# Shaping a nanobody against ApaG

A tryptophan lies among the strands that form the binding site on ApaG from Asticcacaulis, in a surface that mixes hydrophobic, polar and charged side chains. Here a nanobody is varied against that site. Every structure and every effect on binding comes from computational prediction, and none is measured.

Target sequence: MPYQHTSHGITVSVEVDYVPQEESGHDDRYLWAYHITLINGSDEVVQLKTRHWDIMDGLGRVQVVEGPGVVGEVPILRPGQAYTYSSGCPLPTPSGSMGGYYMFERDDGVALRVKIPDFSLDLPDIRRVLN

Starting nanobody: QVQLVESGGGLVQPRGSLRLSCAASGFTFSIFAMSWYRQAPGKEREMVSTIHSGDGSTNYSDSVKGRFTISRDNAKNTVYLHMNSLKPEDTAVYYCNAEDALRSPWGQGTQVTVSS

Folding the sequences together gives this model.
């Protein structure tokens, strides 16, 4: 089920998948891929400027990550345009959550806070394979 | 742990070429967008190029479009930057980075020096 939220006519959609991986080390034992779609449903040209993530692990520990752009880019969205990117989140626990916001800027310099819907990082349903 | 090791830099004449490599370990390389950044003395680190994990689409800063090509080899956990038609203003330390939700550590970088 995709997670979705609209702020100032800009819609953020998230899809998330668990990524099974070889044991790699100590701090990235569980990995999820997330897929973001940004759609500008407003009448304004906007540019994504920064991201803010609140990342919570299965023990309730919160890590905040901020930075310019997404995947090294600061996309400009004209009315009706979409932008899609994917990335990943490693956690030391088999569950957690992510959420936060992007800061966009309109052509006139007005800053817009655009919510990223909270989404769960869960293991796939592995209810027992009975023998 | 996450480790990024850049290599392939050196001293090159203007209009020359270099290929940079970035060996990645400690994470599932294939799901992350990978980027090259550079930092010249006295300047801020700037994005040079990004290659996406999904469709493999690429993006370049205006200063390098048409001259640089980013590529990746997921089987070798390596991202490359092929640099052609080098100019003195390309002189910098070049870094790769994984574009993940968490802050990936920076590697030590590799020095590219374009002489006149």
């Amino acid at each position: 089920m995709p997670y979705q939220h609209t702020s100032h006519g800009i819609t953020v959609s998230v899809e998330v998948d668990y990524v099974p991986q070889e044991e790699s080390g100590h701090d990235d034992r569980y990995l999820w891929a997330y897929h973001i779609t940004l759609i500008n449903g407003s009448d304004e040209v906007v540019q994504l400027k920064t991201r803010h993530w609140d990342i919570m692990d299965g023990l309730g520990r919160v890590q905040v990550v901020e930075g310019p752009g997404v995947v090294g880019e600061v996309p400009i969205l004209r009315p009706g345009q979409a932008y899609t990117y994917s990335s990943g989140c490693p956690l030391p626990t088999p569950s957690g959550s992510m959420g936060g916001y992007y800061m966009f800027e309109r052509d006139d310099g007005v800053a817009l806070r655009v919510k990223i819907p909270d989404f769960s990082l869960d293991l796939p349903d592995i209810r027992r394979v009975l023998n | 742990q996450v480790q990024l090791v850049e290599s392939g830099g050196g001293l090159v004449q203007p209009r020359g070429s270099l290929r940079l490599s970035c060996a990645a370990s400690g994470f599932t390389f294939s799901i992350f967008a990978m980027s090259w950044y550079r930092q010249a003395p006295g300047k801020e680190r700037e994005m040079v190029s990004t290659i996406h994990s999904g469709d493999g689409s690429t993006n370049y800063s205006d200063s390098v479009k048409g001259r640089f090509t980013i590529s990746r080899d997921n089987a070798k956990n390596t991202v490359y930057l092929h640099m052609n038609s080098l100019k003195p203003e390309d002189t910098a330390v070049y870094y790769c980075n994984a574009e993940d939700a968490l802050r990936s550590p920076w590697g030590q970088g590799t020095q590219v020096t374009v002489s006149s």

Residues are numbered sequentially along each chain, without an antibody numbering scheme. Initially, CDR1 lies against target V19 and L31, CDR2 meets the target loop from V71 to E73, and CDR3 follows the target strand from S87 to P90. Each variant is made from the best design so far, the baseline, and compared with it.

## F32V and L102Y

Predicted affinity is lower with F32V and L102Y. In CDR1, F32 rests against target L31 and G88, whereas valine makes no lasting contact, probably because it is too short. In CDR3, tyrosine meets target P90 just as leucine does. Binder M47 and T50 also lose contacts with the target loop.

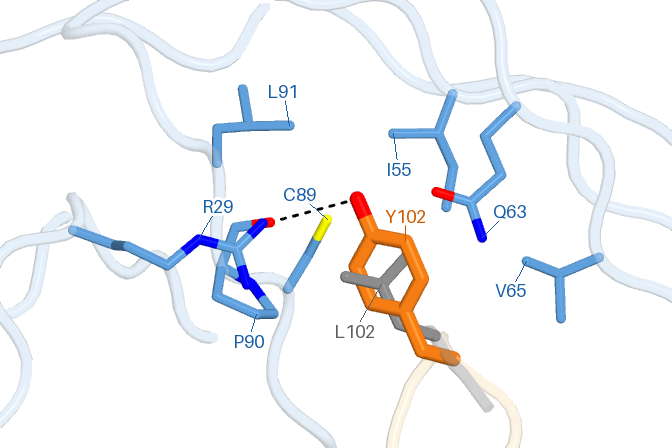
L102Y is shown near target I55, C89 and P90, with the old side chain gray, the new one orange and target residues blue. Only one of the repeated predictions is pictured each time, with dashes for its possible hydrogen bonds; only those that persist from model to model count as bonds in the text.

## A101I

A101I is predicted to strengthen binding and enters the baseline. The CDR3 alanine touches target Y34 and C89 and shares a backbone hydrogen bond with G88. Isoleucine gives up that bond but reaches target W53, I55, V65 and M98 while keeping Y34, suggesting that it fills a hydrophobic patch better. Next door, binder D100 gains hydrogen bonds to target Y34 and R51 and a salt bridge with R51.

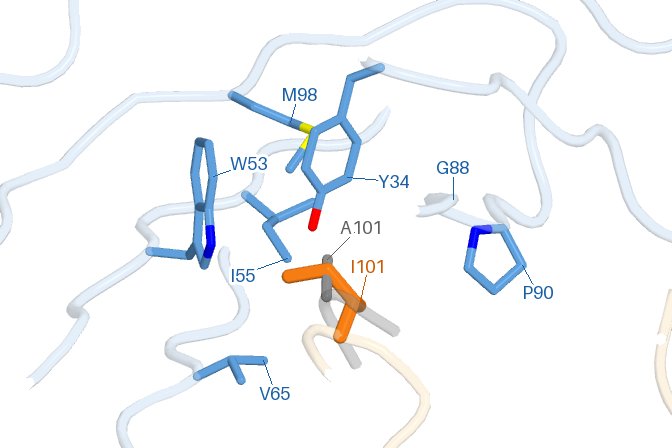
A101I is shown among target Y34, W53, I55, V65 and M98.

## A33Y and D100I

The variant with A33Y and D100I ranks far lower. In CDR1, tyrosine keeps alanine's contact with target V71 and adds Y85. Isoleucine at binder position 100 trades the polar bonds to target Y34 and R51 for contact with P90, and the nanobody shifts. Either the added bulk or the lost bonds could be responsible.

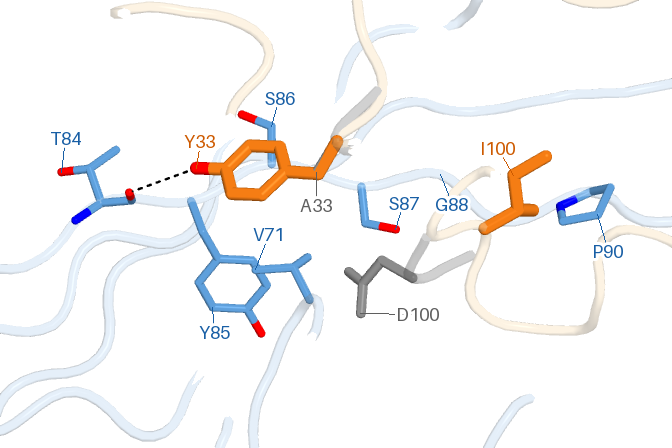
A33Y and D100I appear near target V71, Y85 and P90, with the old binder laid onto the new pose.

## N59R and D100N

Together, N59R and D100N are predicted to weaken binding greatly. In CDR2, arginine adds a salt bridge to the existing contact with target E73, but binder H52 loses its hydrogen bond to that glutamate. The uncharged N100 lets go of target Y34 and R51 and only grazes S87 and G88. The new charge pair apparently cannot offset these losses.

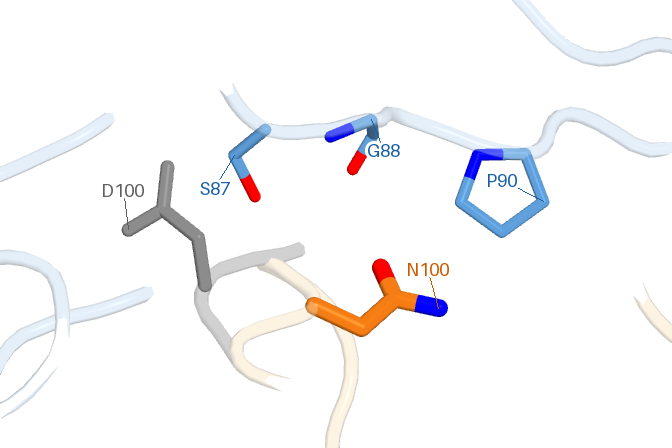
D100N appears beside target S87, G88 and P90, with the old binder laid onto the new pose.

## T50R and D100Y

With T50R and D100Y, predicted affinity is far lower. Arginine replaces a CDR2 threonine at the edge of the target's V71 loop, and tyrosine replaces the aspartate paired with target R51. The variant cannot be placed reliably, so crowding by these larger side chains is only a guess.

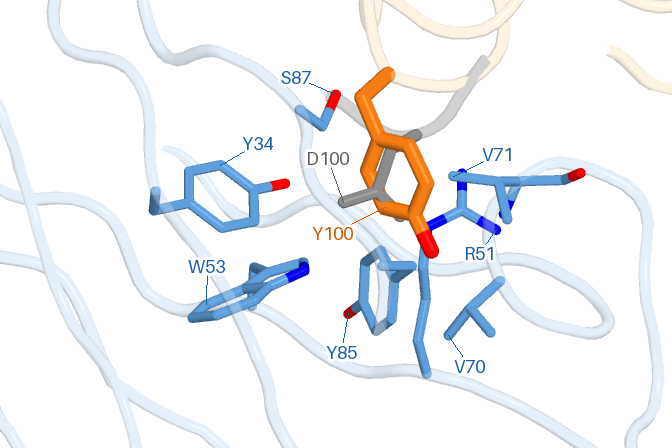
D100Y is overlaid on the earlier pose near target Y34, R51 and W53.

## G26H and H52Q

Combining G26H with H52Q gives a design that ranks lower. The CDR1 glycine's backbone hydrogen bond to target H26 gives way to a glancing contact. In CDR2, glutamine bonds to target Y83 in place of histidine's partner, E73. Binder D100 also loses its bonds to target Y34 and R51, so the cost may be spread across the interface.

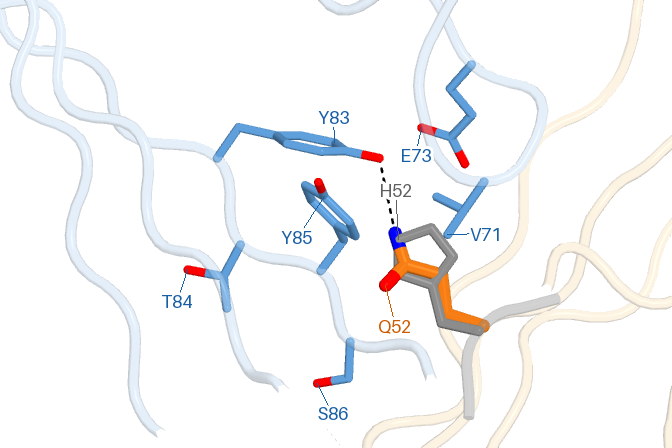
H52Q is shown with target V71, E73 and Y83.

## I31V and F32Y

The variant carrying I31V and F32Y is predicted to bind more tightly and becomes the baseline. Binder position 31 moves from target L31 to V19 and A33, while the ring at binder position 32 leaves target L31 but stays on G88. Binder H52 gains contact with target Y83, and the backbone of binder E99 bonds to target S87. CDR1 may sit more snugly, although neither substitution can be credited alone.

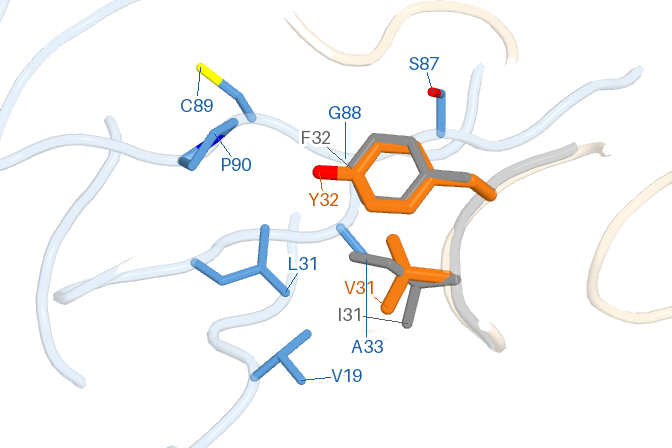
I31V and F32Y are shown against target V19, L31, A33 and G88.

## V31Y

V31Y lowers predicted affinity sharply. Valine nestles against target V19 and A33, whereas the tyrosine variant has no dependable modelled position. A large ring probably exceeds the room available beside these small hydrophobic residues.

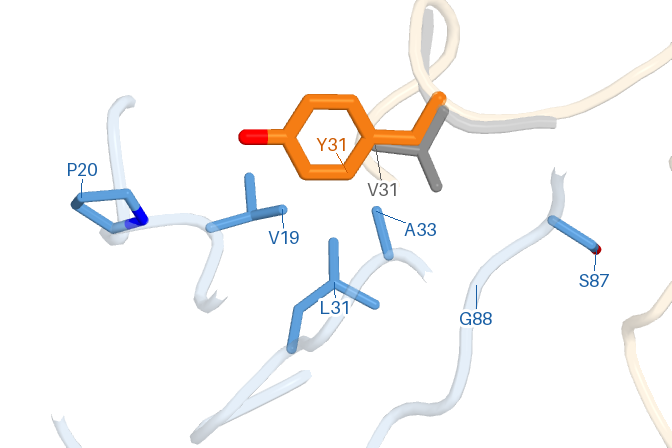
V31Y is overlaid on the earlier pose near target V19, L31 and A33.

## N59A and R103S

With N59A and R103S, the design ranks higher, and both substitutions are carried forward. Alanine touches target E73 as asparagine does. In CDR3, R103 has no stable partner, and serine only brushes target V65. Binder D100 gains contact with target V70, while binder H52 loses its packing against target V71 and Y83. These changes do not clearly explain the gain.

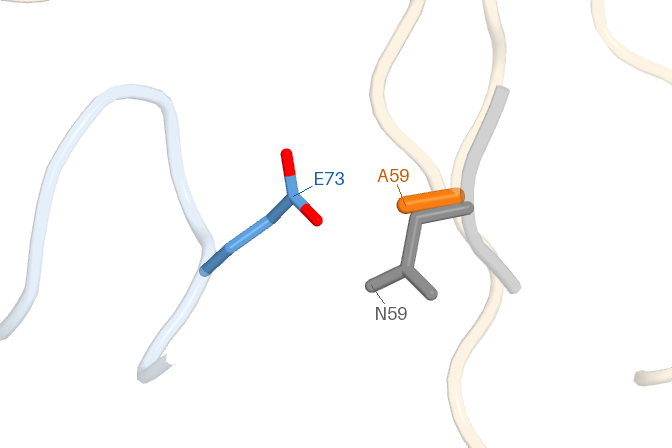
N59A is shown beside target E73.

## Y32D and L102M

Y32D with L102M is predicted to bind far more weakly. In the baseline, these binder residues cover target G88 and P90 respectively, but the variant's contacts are uncertain. Replacing a ring with a small charged group seems the harsher change, though methionine may contribute.

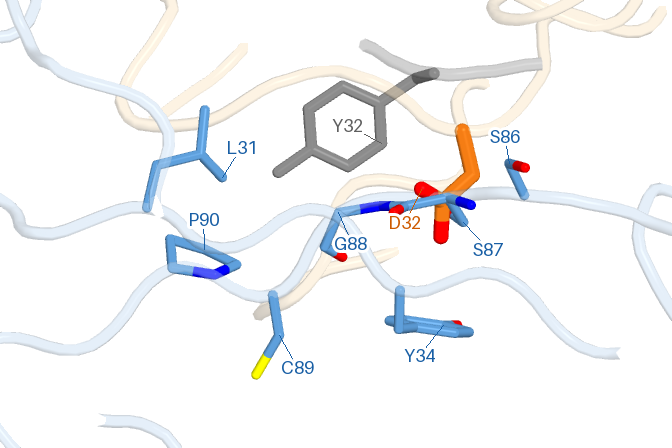
Y32D is overlaid on the earlier pose near target L31, G88 and P90.

## V31S and D100V

Predicted affinity falls steeply with V31S and D100V. In the baseline, binder V31 touches target V19, L31 and A33, and binder D100 bonds to target R51, V71 and S87. No trustworthy pose emerges for the variant. Each substitution plausibly mismatches its surroundings, putting a hydroxyl among hydrocarbons or a hydrocarbon among polar partners.

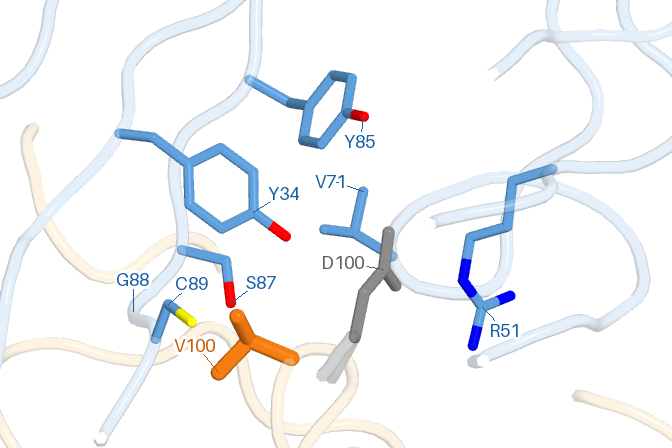
D100V is overlaid on the earlier pose near target R51, V71 and S87.

## Y32K

Y32K ranks far lower than the baseline. Tyrosine lies against target G88, and with lysine the model finds no convincing arrangement. Glycine leaves the strand's backbone exposed, and a flat ring probably covers it better than a flexible, charged chain.

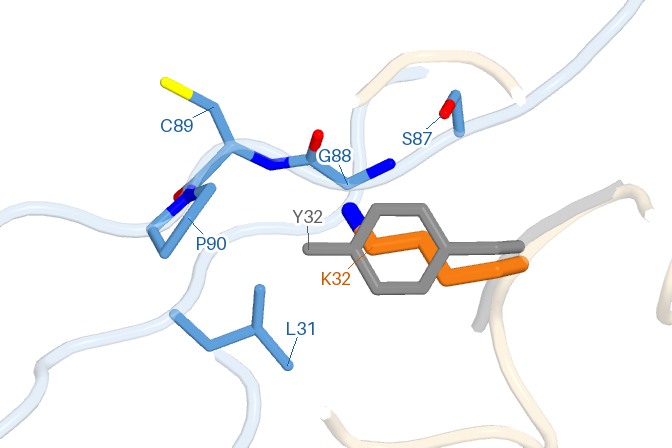
Y32K is overlaid on the earlier pose near target L31, S87 and G88.

## T28N and D100Q

T28N and D100Q leave predicted affinity about the same, so the baseline stands. In CDR1, asparagine preserves threonine's contact with target L31. Glutamine abandons the aspartate's network, including the salt bridge to target R51, and only skims S87. New packing of binder Y32 on target S87 and binder H52 on target Y83 may compensate. The salt bridge therefore appears dispensable in this setting.

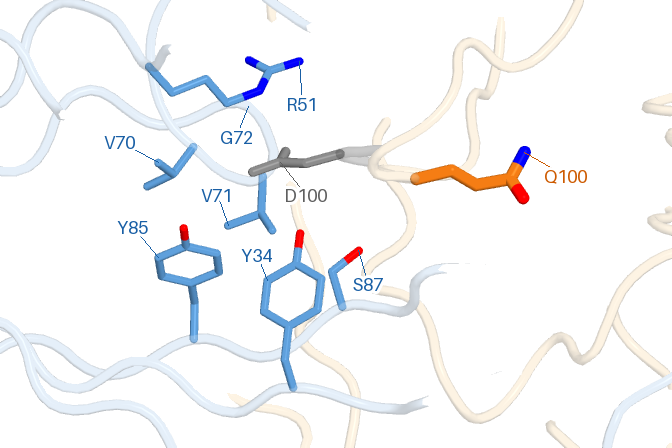
D100Q is shown with target R51, V70, V71 and S87.

## S35I and H52V

The pair S35I and H52V is predicted to weaken binding severely. In CDR1, isoleucine presses against target V71 and G72, which serine hardly reaches. Valine cannot reproduce histidine's hydrogen bond to target E73 and finds no other partner. Binder E99 gains a salt bridge with target R51, but binder D100 loses hydrogen bonds to target R51 and V71. Either substitution could be disturbing the fit around the loop.

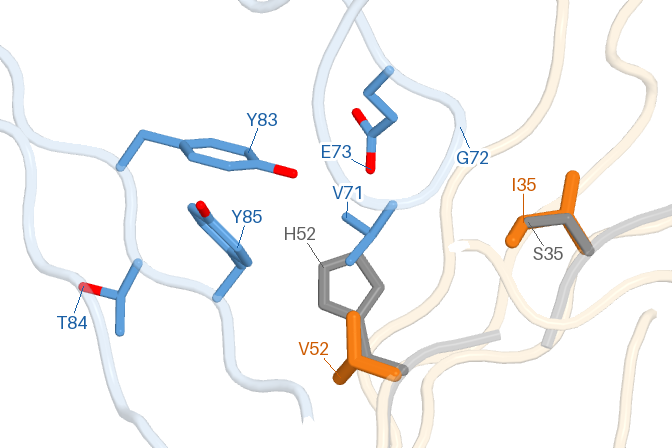
S35I and H52V are shown around target V71, G72 and E73.

## Y32T

Predicted affinity is much lower for Y32T. The ring that covers target G88 is gone, and the complex cannot be modelled with confidence. Threonine retains a hydroxyl, which suggests that tyrosine's value lies mainly in its aromatic surface.

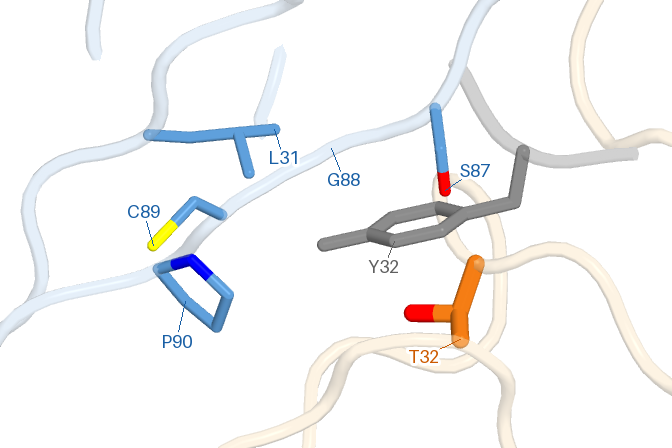
Y32T is overlaid on the earlier pose near target L31, G88 and C89.

## T50D

The T50D variant is predicted to bind much more weakly. Threonine touches target V71 and donates a hydrogen bond to its backbone or accepts one from it. Aspartate instead lies against target E73, where the negative charges probably repel. Binder D100 also loses contact with target V70 and hydrogen bonds to R51 and V71.

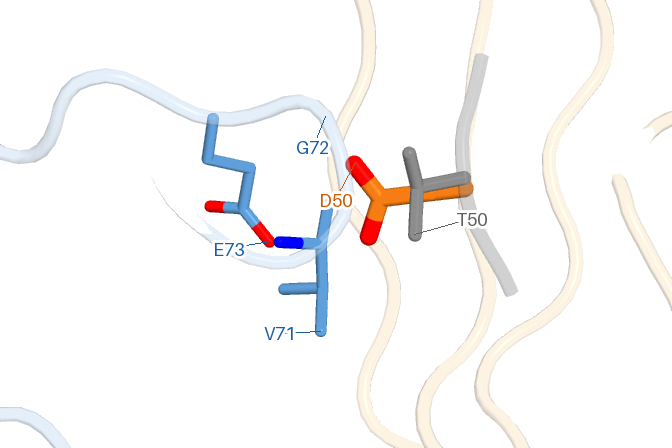
T50D is shown beside target V71, G72 and E73.

## The design with I31V, F32Y, N59A, A101I and R103S

The best design carries these five substitutions. It ranks far higher than the starting nanobody, and its interface is predicted with confidence.

Final sequence: QVQLVESGGGLVQPRGSLRLSCAASGFTFSVYAMSWYRQAPGKEREMVSTIHSGDGSTAYSDSVKGRFTISRDNAKNTVYLHMNSLKPEDTAVYYCNAEDILSSPWGQGTQVTVSS

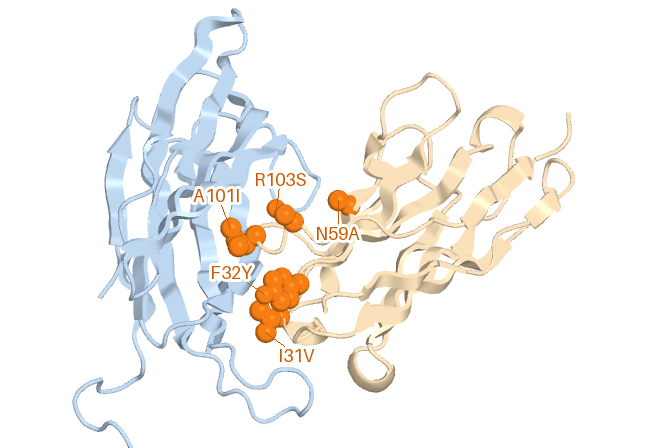
The whole final complex shows the target in pale blue and the binder in pale orange, with substituted side chains as orange spheres.

## What ApaG wants from a binder

The predictions favor a substantial hydrophobic side chain at binder position 101, where isoleucine meets target Y34, W53, I55, C89 and M98. Beside it, binder L102 covers target P90. In CDR1, they favor a compact hydrophobic residue at 31, facing target V19, L31 and A33, and an aromatic ring at 32 over target G88.

Around the target loop, the favored design uses binder T50 and H52 to hydrogen-bond to target V71 and E73. Binder A59 and S103 are favored as a pair, for unclear reasons. Aspartate at binder position 100 suits target R51, although glutamine is tolerated alongside T28N, and no variant changes that position alone.

The predictions argue most directly against a bulky ring at binder position 31, loss of the ring at 32, and a negative charge at 50, next to target E73.